# Mutations of a nanobody against a halobacterial output domain

The starting design is a nanobody (VHH) modelled against a halobacterial output domain-containing protein from Halogeometricum. It sits across a patch of helix, strand and loop on the target, with all three CDRs taking part. All structures and binding outcomes here are computed predictions rather than experimental measurements.

Target sequence: MVTSANSSSVTADADEAISLAVVEAVSVAADTPVLELPPLYDAIDPDVLDELFAGRQAAERITFRYAGHLVTVHGDRTIEILDVDEAQTCRST

Starting nanobody: EVQLVESGGGLVKPGGSLRLSCAASGFTFRLYNMAWFRQAPGKEREFVSAIRYRGNTHYVDSVKGRFTISRDNAKNSLYLQMNSLRAEDTAVYYCAATVSRSLDESLFMYWGQGTLVTVSS

In silico complex, binder last:
């Protein structure tokens, strides 16, 4: 049984900027070198992302699209990466 | 729980003014880009105006000079001052929030229920 094959999860170290951790996690999930990924800034301001999750007690979970993936960042610094083709958001218009 | 609640809609004559408000809760409002979208009956929803978390503002050409977007981070509130209203401004107006740099509609993750603005002689 292949379960969760199209998703991945990694928890960023407390001293690592969340924005860097996101880029690295997407690099692994997409099997694409970091330097070949689109700039994170095109998807989300890295300073905003880092500020939202600077403390251990970020209250919110955010979701955005980056490099063909749906990225969710949790308050505990866990980063979930899901391939957009499988993560259909249920909008068909 | 995230909430965006619009208010201030109503019936107004052409040339009149309305001020829309959007009360936000459940997220760190000051770090989000905020926008107004509108949808007229039978039409696609369209971008109206946005204000970035740092204060930069954007407007669709048809409302420039007539509409003014603003935010008050202390009150977790977004506003749209609409002056010189025209019949074509008749729509349901939606408050929306994103952390995405792009202001494309598909990237807005939080939405209000909308407030109806009717401009009629």
């Amino acid at each position: 049984m292949v379960t969760s094959a199209n998703s991945s999860s990694v928890t960023a170290d407390a001293d690592e900027a969340i924005s860097l951790a996101v880029v690295e996690a997407v690099s692994v999930a997409a099997d694409t070198p970091v330097l070949e990924l689109p700039p994170l800034y095109d998807a989300i301001d890295p300073d905003v992302l880092d500020e939202l999750f600077a403390g251990r007690q970020a209250a919110e979970r955010i979701t955005f699209r980056y490099a063909g993936h749906l990225v969710t960042v949790h308050g505990d610094r866990t980063i979930e990466i899901l391939d957009v083709d499988e993560a259909q958001t249920c909008r068909s218009t | 729980e995230v909430q965006l609640v619009e208010s201030g809609g109503g019936l107004v004559k052409p040339g009149g003014s309305l001020r829309l408000s959007c009360a936000a809760s459940g997220f760190t409002f000051r770090l989000y880009n905020m926008a107004w979208f509108r949808q007229a009956p039978g039409k696609e929803r369209e971008f109206v105006s946005a204000i970035r978390y740092r204060g930069n503002t954007h407007y669709v050409d048809s409302v420039k000079g007539r509409f003014t977007i603003s935010r008050d981070n202390a009150k977790n509130s977004l506003y749209l001052q609409m002056n010189s209203l025209r019949a074509e401004d008749t729509a349901v107006y939606y408050c929306a929030a994103t952390v995405s740099r792009s202001l494309d509609e598909s990237l807005f993750m939080y939405w209000g229920q909308g407030t109806l603005v009717t401009v009629s002689s």

Residues are numbered sequentially along each chain, without an antibody numbering scheme. In CDR1, T28 and Y32 hydrogen-bond to target E60, R30 forms a salt bridge with target E51, and L31 rests on the target's helical residues V48, E51 and L52. From CDR2, Y53 hydrogen-bonds to target D45 and leans on V48. In CDR3, V99 lies against target I44 and I62, while R101 covers target Y41 to A43 and pairs its backbone with that of A43. Further along, L107 meets target R65, and M109 lies on the target's strand residues I62 and T63.

Each candidate is built from, and compared with, the best design so far, called the template.

## Y110N

Y110N, in CDR3, ranks worse than the starting design, which remains the template. The tyrosine only grazes target R61, yet the asparagine variant cannot be placed reliably on the target. So faint a contact does not explain the loss.

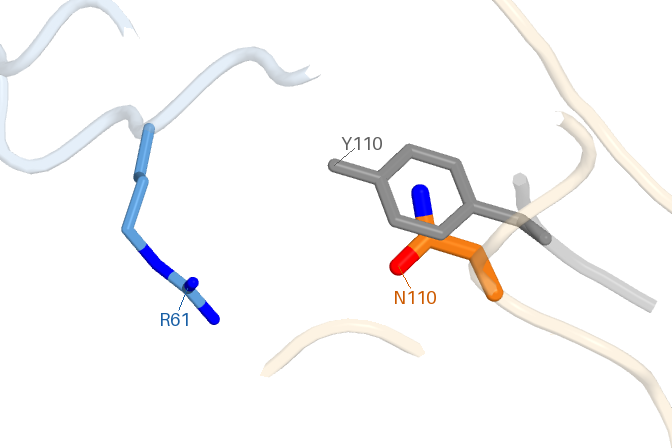
Y110N beside target R61, with the old side chain gray, the new one orange and target residues blue. Only one of the repeated predictions is pictured each time, with dashes for its possible hydrogen bonds; the text follows the consensus of the predictions, so the two can differ.

## T28N+Y32T+R101Y

T28N+Y32T+R101Y is a far poorer predicted binder and is dropped. It replaces both CDR1 residues that hydrogen-bond to target E60, along with the arginine covering target Y41 to A43, and no trustworthy binding geometry emerges. Disturbing separate anchors at once is a plausible cause, but no single mutation can be blamed.

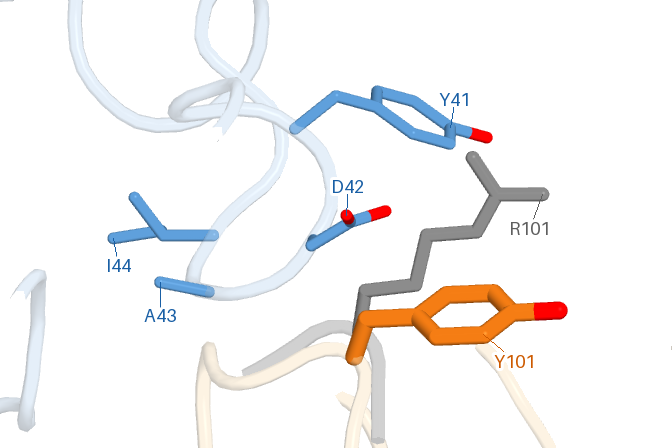
R101Y with target Y41, D42, A43 and I44.

## M109Q

M109Q is favored by the calculation and becomes the template. Methionine simply lies against target I62 and T63. Glutamine keeps the I62 contact and adds hydrogen bonds to the target backbone at R61 and T63. An amide of similar length probably suits this site because it can satisfy exposed main-chain groups while still covering the isoleucine.

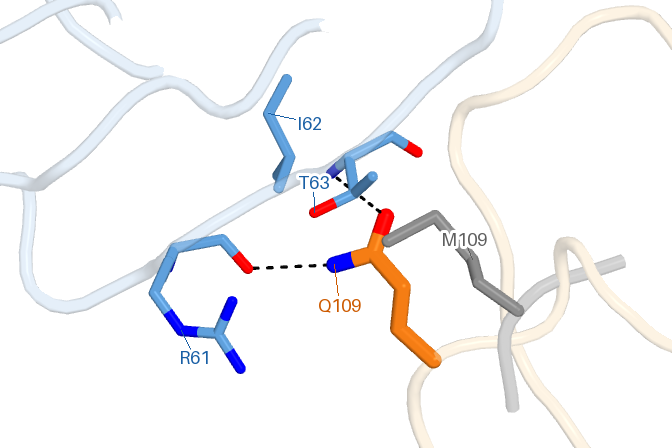
M109Q with target R61, I62 and T63.

## Y32Q

Y32Q ranks lower and is not kept. In this template, the CDR1 tyrosine only brushes target L52, E60 and I62, and glutamine retains just a faint touch on I62. Elsewhere, binder T28 gains contact with target L52, while binder Y53 loses its packing against target D45. A flexible polar chain may fill this partly hydrophobic space less well than a ring.

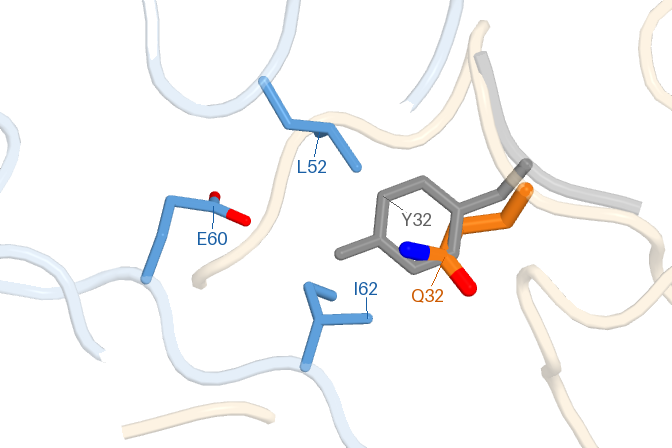
Y32Q with target L52, E60 and I62.

## S100T+L107S+Y110W

S100T+L107S+Y110W ranks about level with the template, which stays. Within CDR3, S100 skims target A43, whereas threonine settles against target F64. Serine at 107 gives up leucine's contact with target R65, and W110 remains as peripheral as the tyrosine. Binder T28, L31 and Y53 also lose interactions with target E60, V48 and D45, respectively. Gains and losses may cancel here.

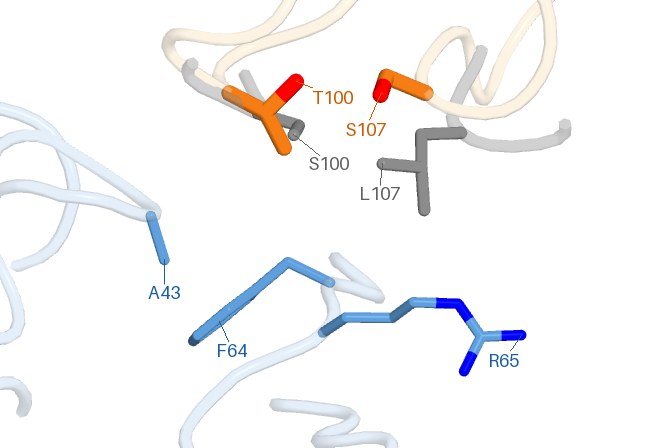
S100T+L107S with target A43, F64 and R65.

## L31F

L31F is inferior by the score, so leucine stays. Both side chains lie on target V48, E51 and L52, and the contacts alone do not account for the difference. The helical surface may accommodate a compact, branched side chain more readily than a rigid ring.

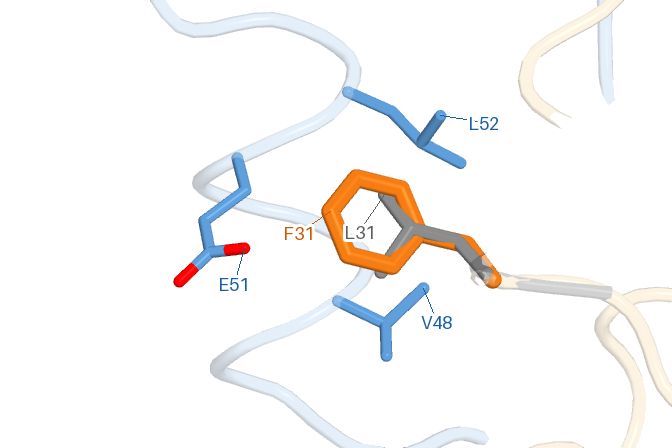
L31F with target V48, E51 and L52.

## T28P+V99K+D104R

T28P+V99K+D104R is strongly disfavored by the calculation and is discarded. It yields no dependable pose, so any explanation rests on the old contacts. Proline lacks the backbone NH and hydroxyl that T28 can offer target E60. Lysine brings charge to where V99 meets the hydrophobic target residues I44 and I62. Arginine at 104 replaces a salt bridge to target R65 with likely repulsion. Any of these could contribute.

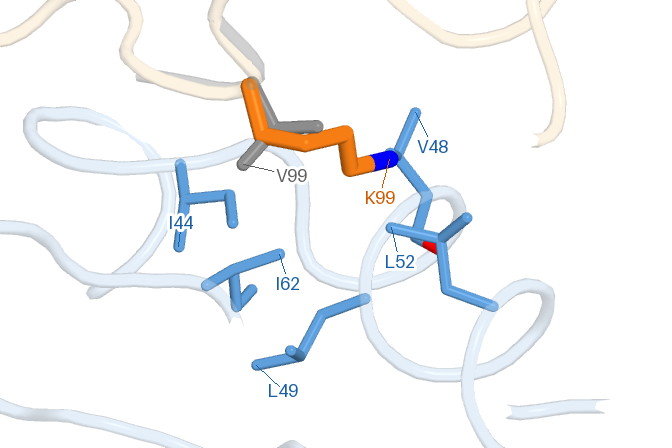
V99K laid onto the template's pose, with target I44, V48, L49, L52 and I62.

## L107E

L107E leaves the ranking essentially unchanged and is not adopted. Glutamate lies against target R65 just as leucine does. Although the charges are complementary, no salt bridge appears in the model.

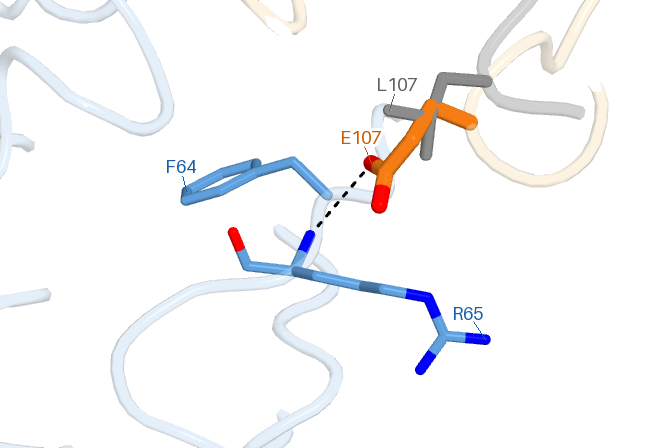
L107E with target F64 and R65.

## S106Y

S106Y is a comparable predicted binder, and the template stands. The CDR3 serine hardly reaches target R65, whereas tyrosine hydrogen-bonds to it. Such a bond may bring little net benefit when water can serve the arginine equally well.

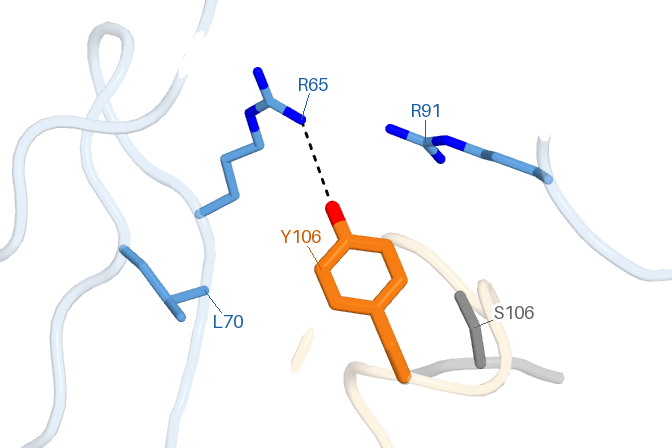
S106Y with target R65, L70 and R91.

## Y32W+S106Y+L107E

Y32W+S106Y+L107E is superior by the score, and all three mutations enter the template. Where Y32 makes only glancing contacts, tryptophan hydrogen-bonds to target E60 and presses on I62, a pairing suited to an indole with its NH donor and broad nonpolar face. Y106 and E107 both lie against target R65, and Y106 also bonds to it through its own backbone. Binder S100 gains a hydrogen bond to the backbone of target A43, and binder R101 reaches target I44. Since the two CDR3 mutations are each neutral alone, W32 is the likeliest contributor, although cooperation is possible.

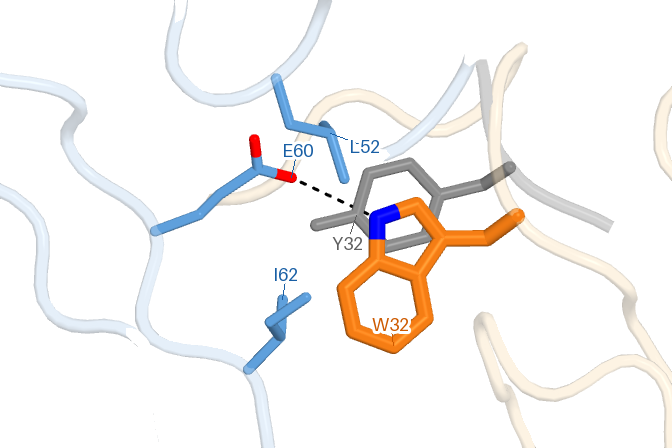
Y32W with target L52, E60 and I62.

## Y106W

Y106W makes little difference to the ranking, so tyrosine is retained. Tryptophan reproduces both the packing and the backbone hydrogen bond to target R65. Either ring appears sufficient, and a main-chain bond needs no particular side chain.

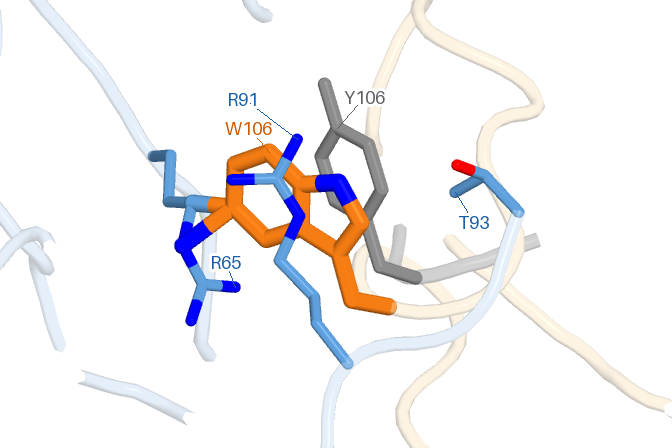
Y106W with target R65, R91 and T93.

## F27Y+T28N+Q109S

F27Y+T28N+Q109S ranks far lower and is set aside. In CDR1, the packing of F27 and the hydrogen bonds of T28 with target E60 give way to marginal contacts. Serine at 109 still bonds to the backbone of target T63 but no longer reaches R61 or I62. Binder V99 gains contact with target L52, and binder E107 bonds to the backbone of target R65, while Y106 stops packing on that arginine. A looser hold on target E60 to I62 probably explains the fall, though the mutations cannot be separated.

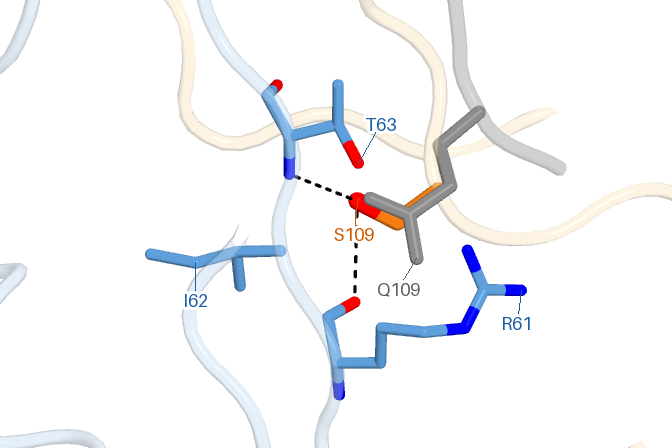
Q109S with target R61, I62 and T63.

## L31H

L31H gives a much poorer predicted binder, and leucine again stays. Histidine keeps the contacts with target E51 and L52, adds V48 and even hydrogen-bonds to E51. However, binder R30 loses its salt bridge to that same glutamate, and binder F27 and S100 lose their interactions with target E60 and A43. The polar ring may compete for E51 and shift neighboring contacts.

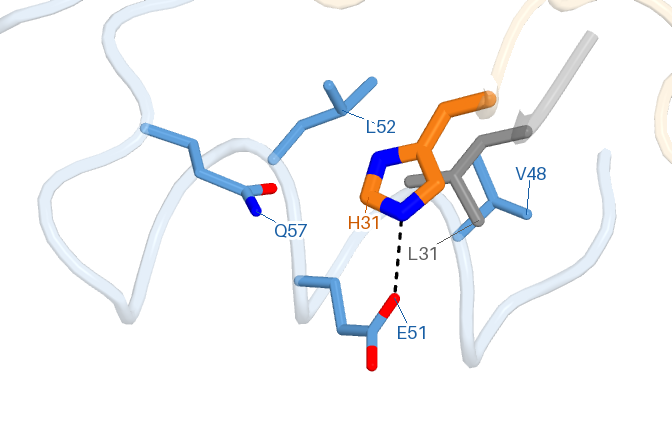
L31H with target V48, E51, L52 and Q57.

## W32Y

The reversion W32Y ranks far worse, leaving tryptophan in place. Tyrosine only skirts target E60 and I62, forfeiting the indole's hydrogen bond and packing, and binder E107 also slips from target R65. This single change isolates W32 as important to predicted binding in this template.

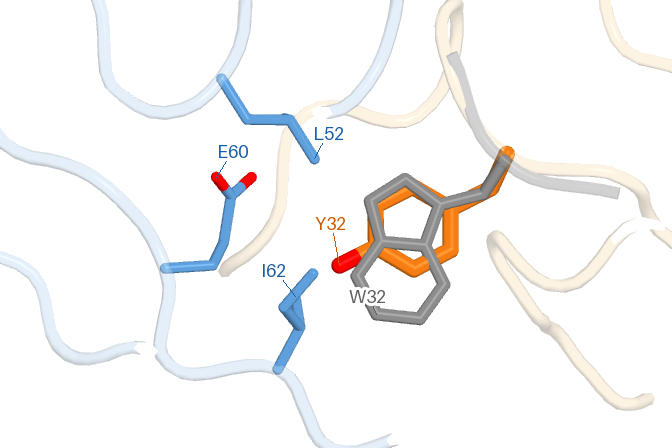
W32Y with target L52, E60 and I62.

## Y110N

On the present template, Y110N ranks higher and is carried forward. Here tyrosine hydrogen-bonds to the backbone of target R61, while asparagine makes no lasting contact, so the contacts do not explain the gain. The same mutation is disfavored in the starting design, which shows that its computed effect depends on the surrounding sequence.

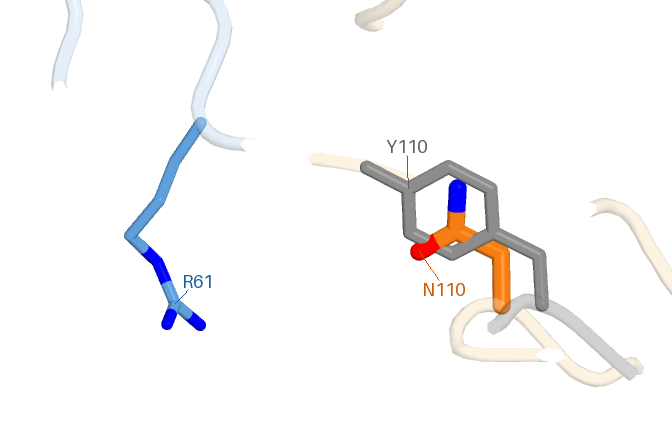
Y110N with target R61.

## E107Y

E107Y is markedly inferior by the score and is rejected. Both residues lie against target R65, so the contacts offer no clear cause. Loss of charge alone is a doubtful explanation, because leucine and glutamate rank alike on an earlier template. The bulky ring may be the difficulty.

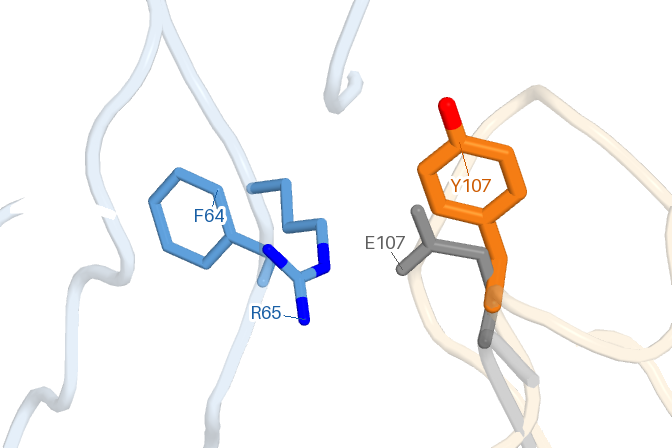
E107Y with target F64 and R65.

## R101Q+Y106R+E107R

R101Q+Y106R+E107R is heavily disfavored by the calculation, and the template is unchanged. No credible placement on the target is found. The candidate removes the arginine that lies along target Y41, A43 and I44 and bonds to the backbone there. It also puts positive charges at both positions resting on target R65. Lost anchoring and repulsion are both plausible causes.

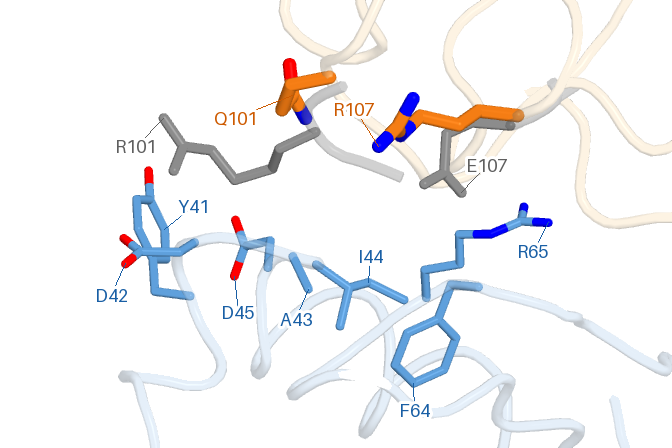
R101Q+E107R laid onto the template's pose, with target Y41 to D45, F64 and R65.

## Y32W+S106Y+L107E+M109Q+Y110N

The best design overall carries these five mutations. It ranks far better than the start, and its interface is predicted with confidence.

Final nanobody: EVQLVESGGGLVKPGGSLRLSCAASGFTFRLWNMAWFRQAPGKEREFVSAIRYRGNTHYVDSVKGRFTISRDNAKNSLYLQMNSLRAEDTAVYYCAATVSRSLDEYEFQNWGQGTLVTVSS

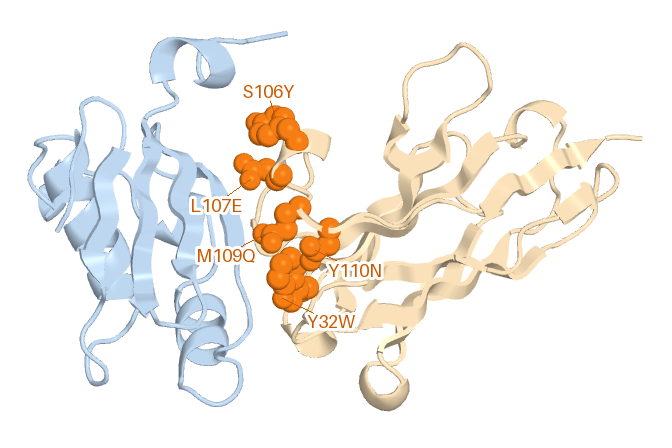
The whole final complex, with the target pale blue, the binder pale orange and side chains that differ from the start as orange spheres.

The predictions favor a binder that grips target E60 to T63 with both packing and hydrogen bonds. The clearest evidence is for tryptophan at binder position 32, spanning target E60 and I62, and glutamine at 109, reaching the target backbone. On the helix around target E51 and L52, leucine is preferred at binder position 31.

Other binder residues support the modelled interface without having been tested singly. F27 and T28 hold target E60, R30 pairs with target E51, Y53 and R54 engage target D45, V99 covers target I44 and I62, and S100 and R101 bond to the backbone around target A43. Beside target R65, binder position 106 accepts serine, tyrosine or tryptophan, and 107 accepts leucine or glutamate, in the backgrounds tried. Asparagine at 110 is favored on the later template but not at the start.

The calculations argue against phenylalanine or histidine at 31, smaller replacements for W32, and tyrosine at 107. They also disfavor combinations that strip the hydrogen bonds to target E60 or bring positive charge to the hydrophobic patch or to target R65.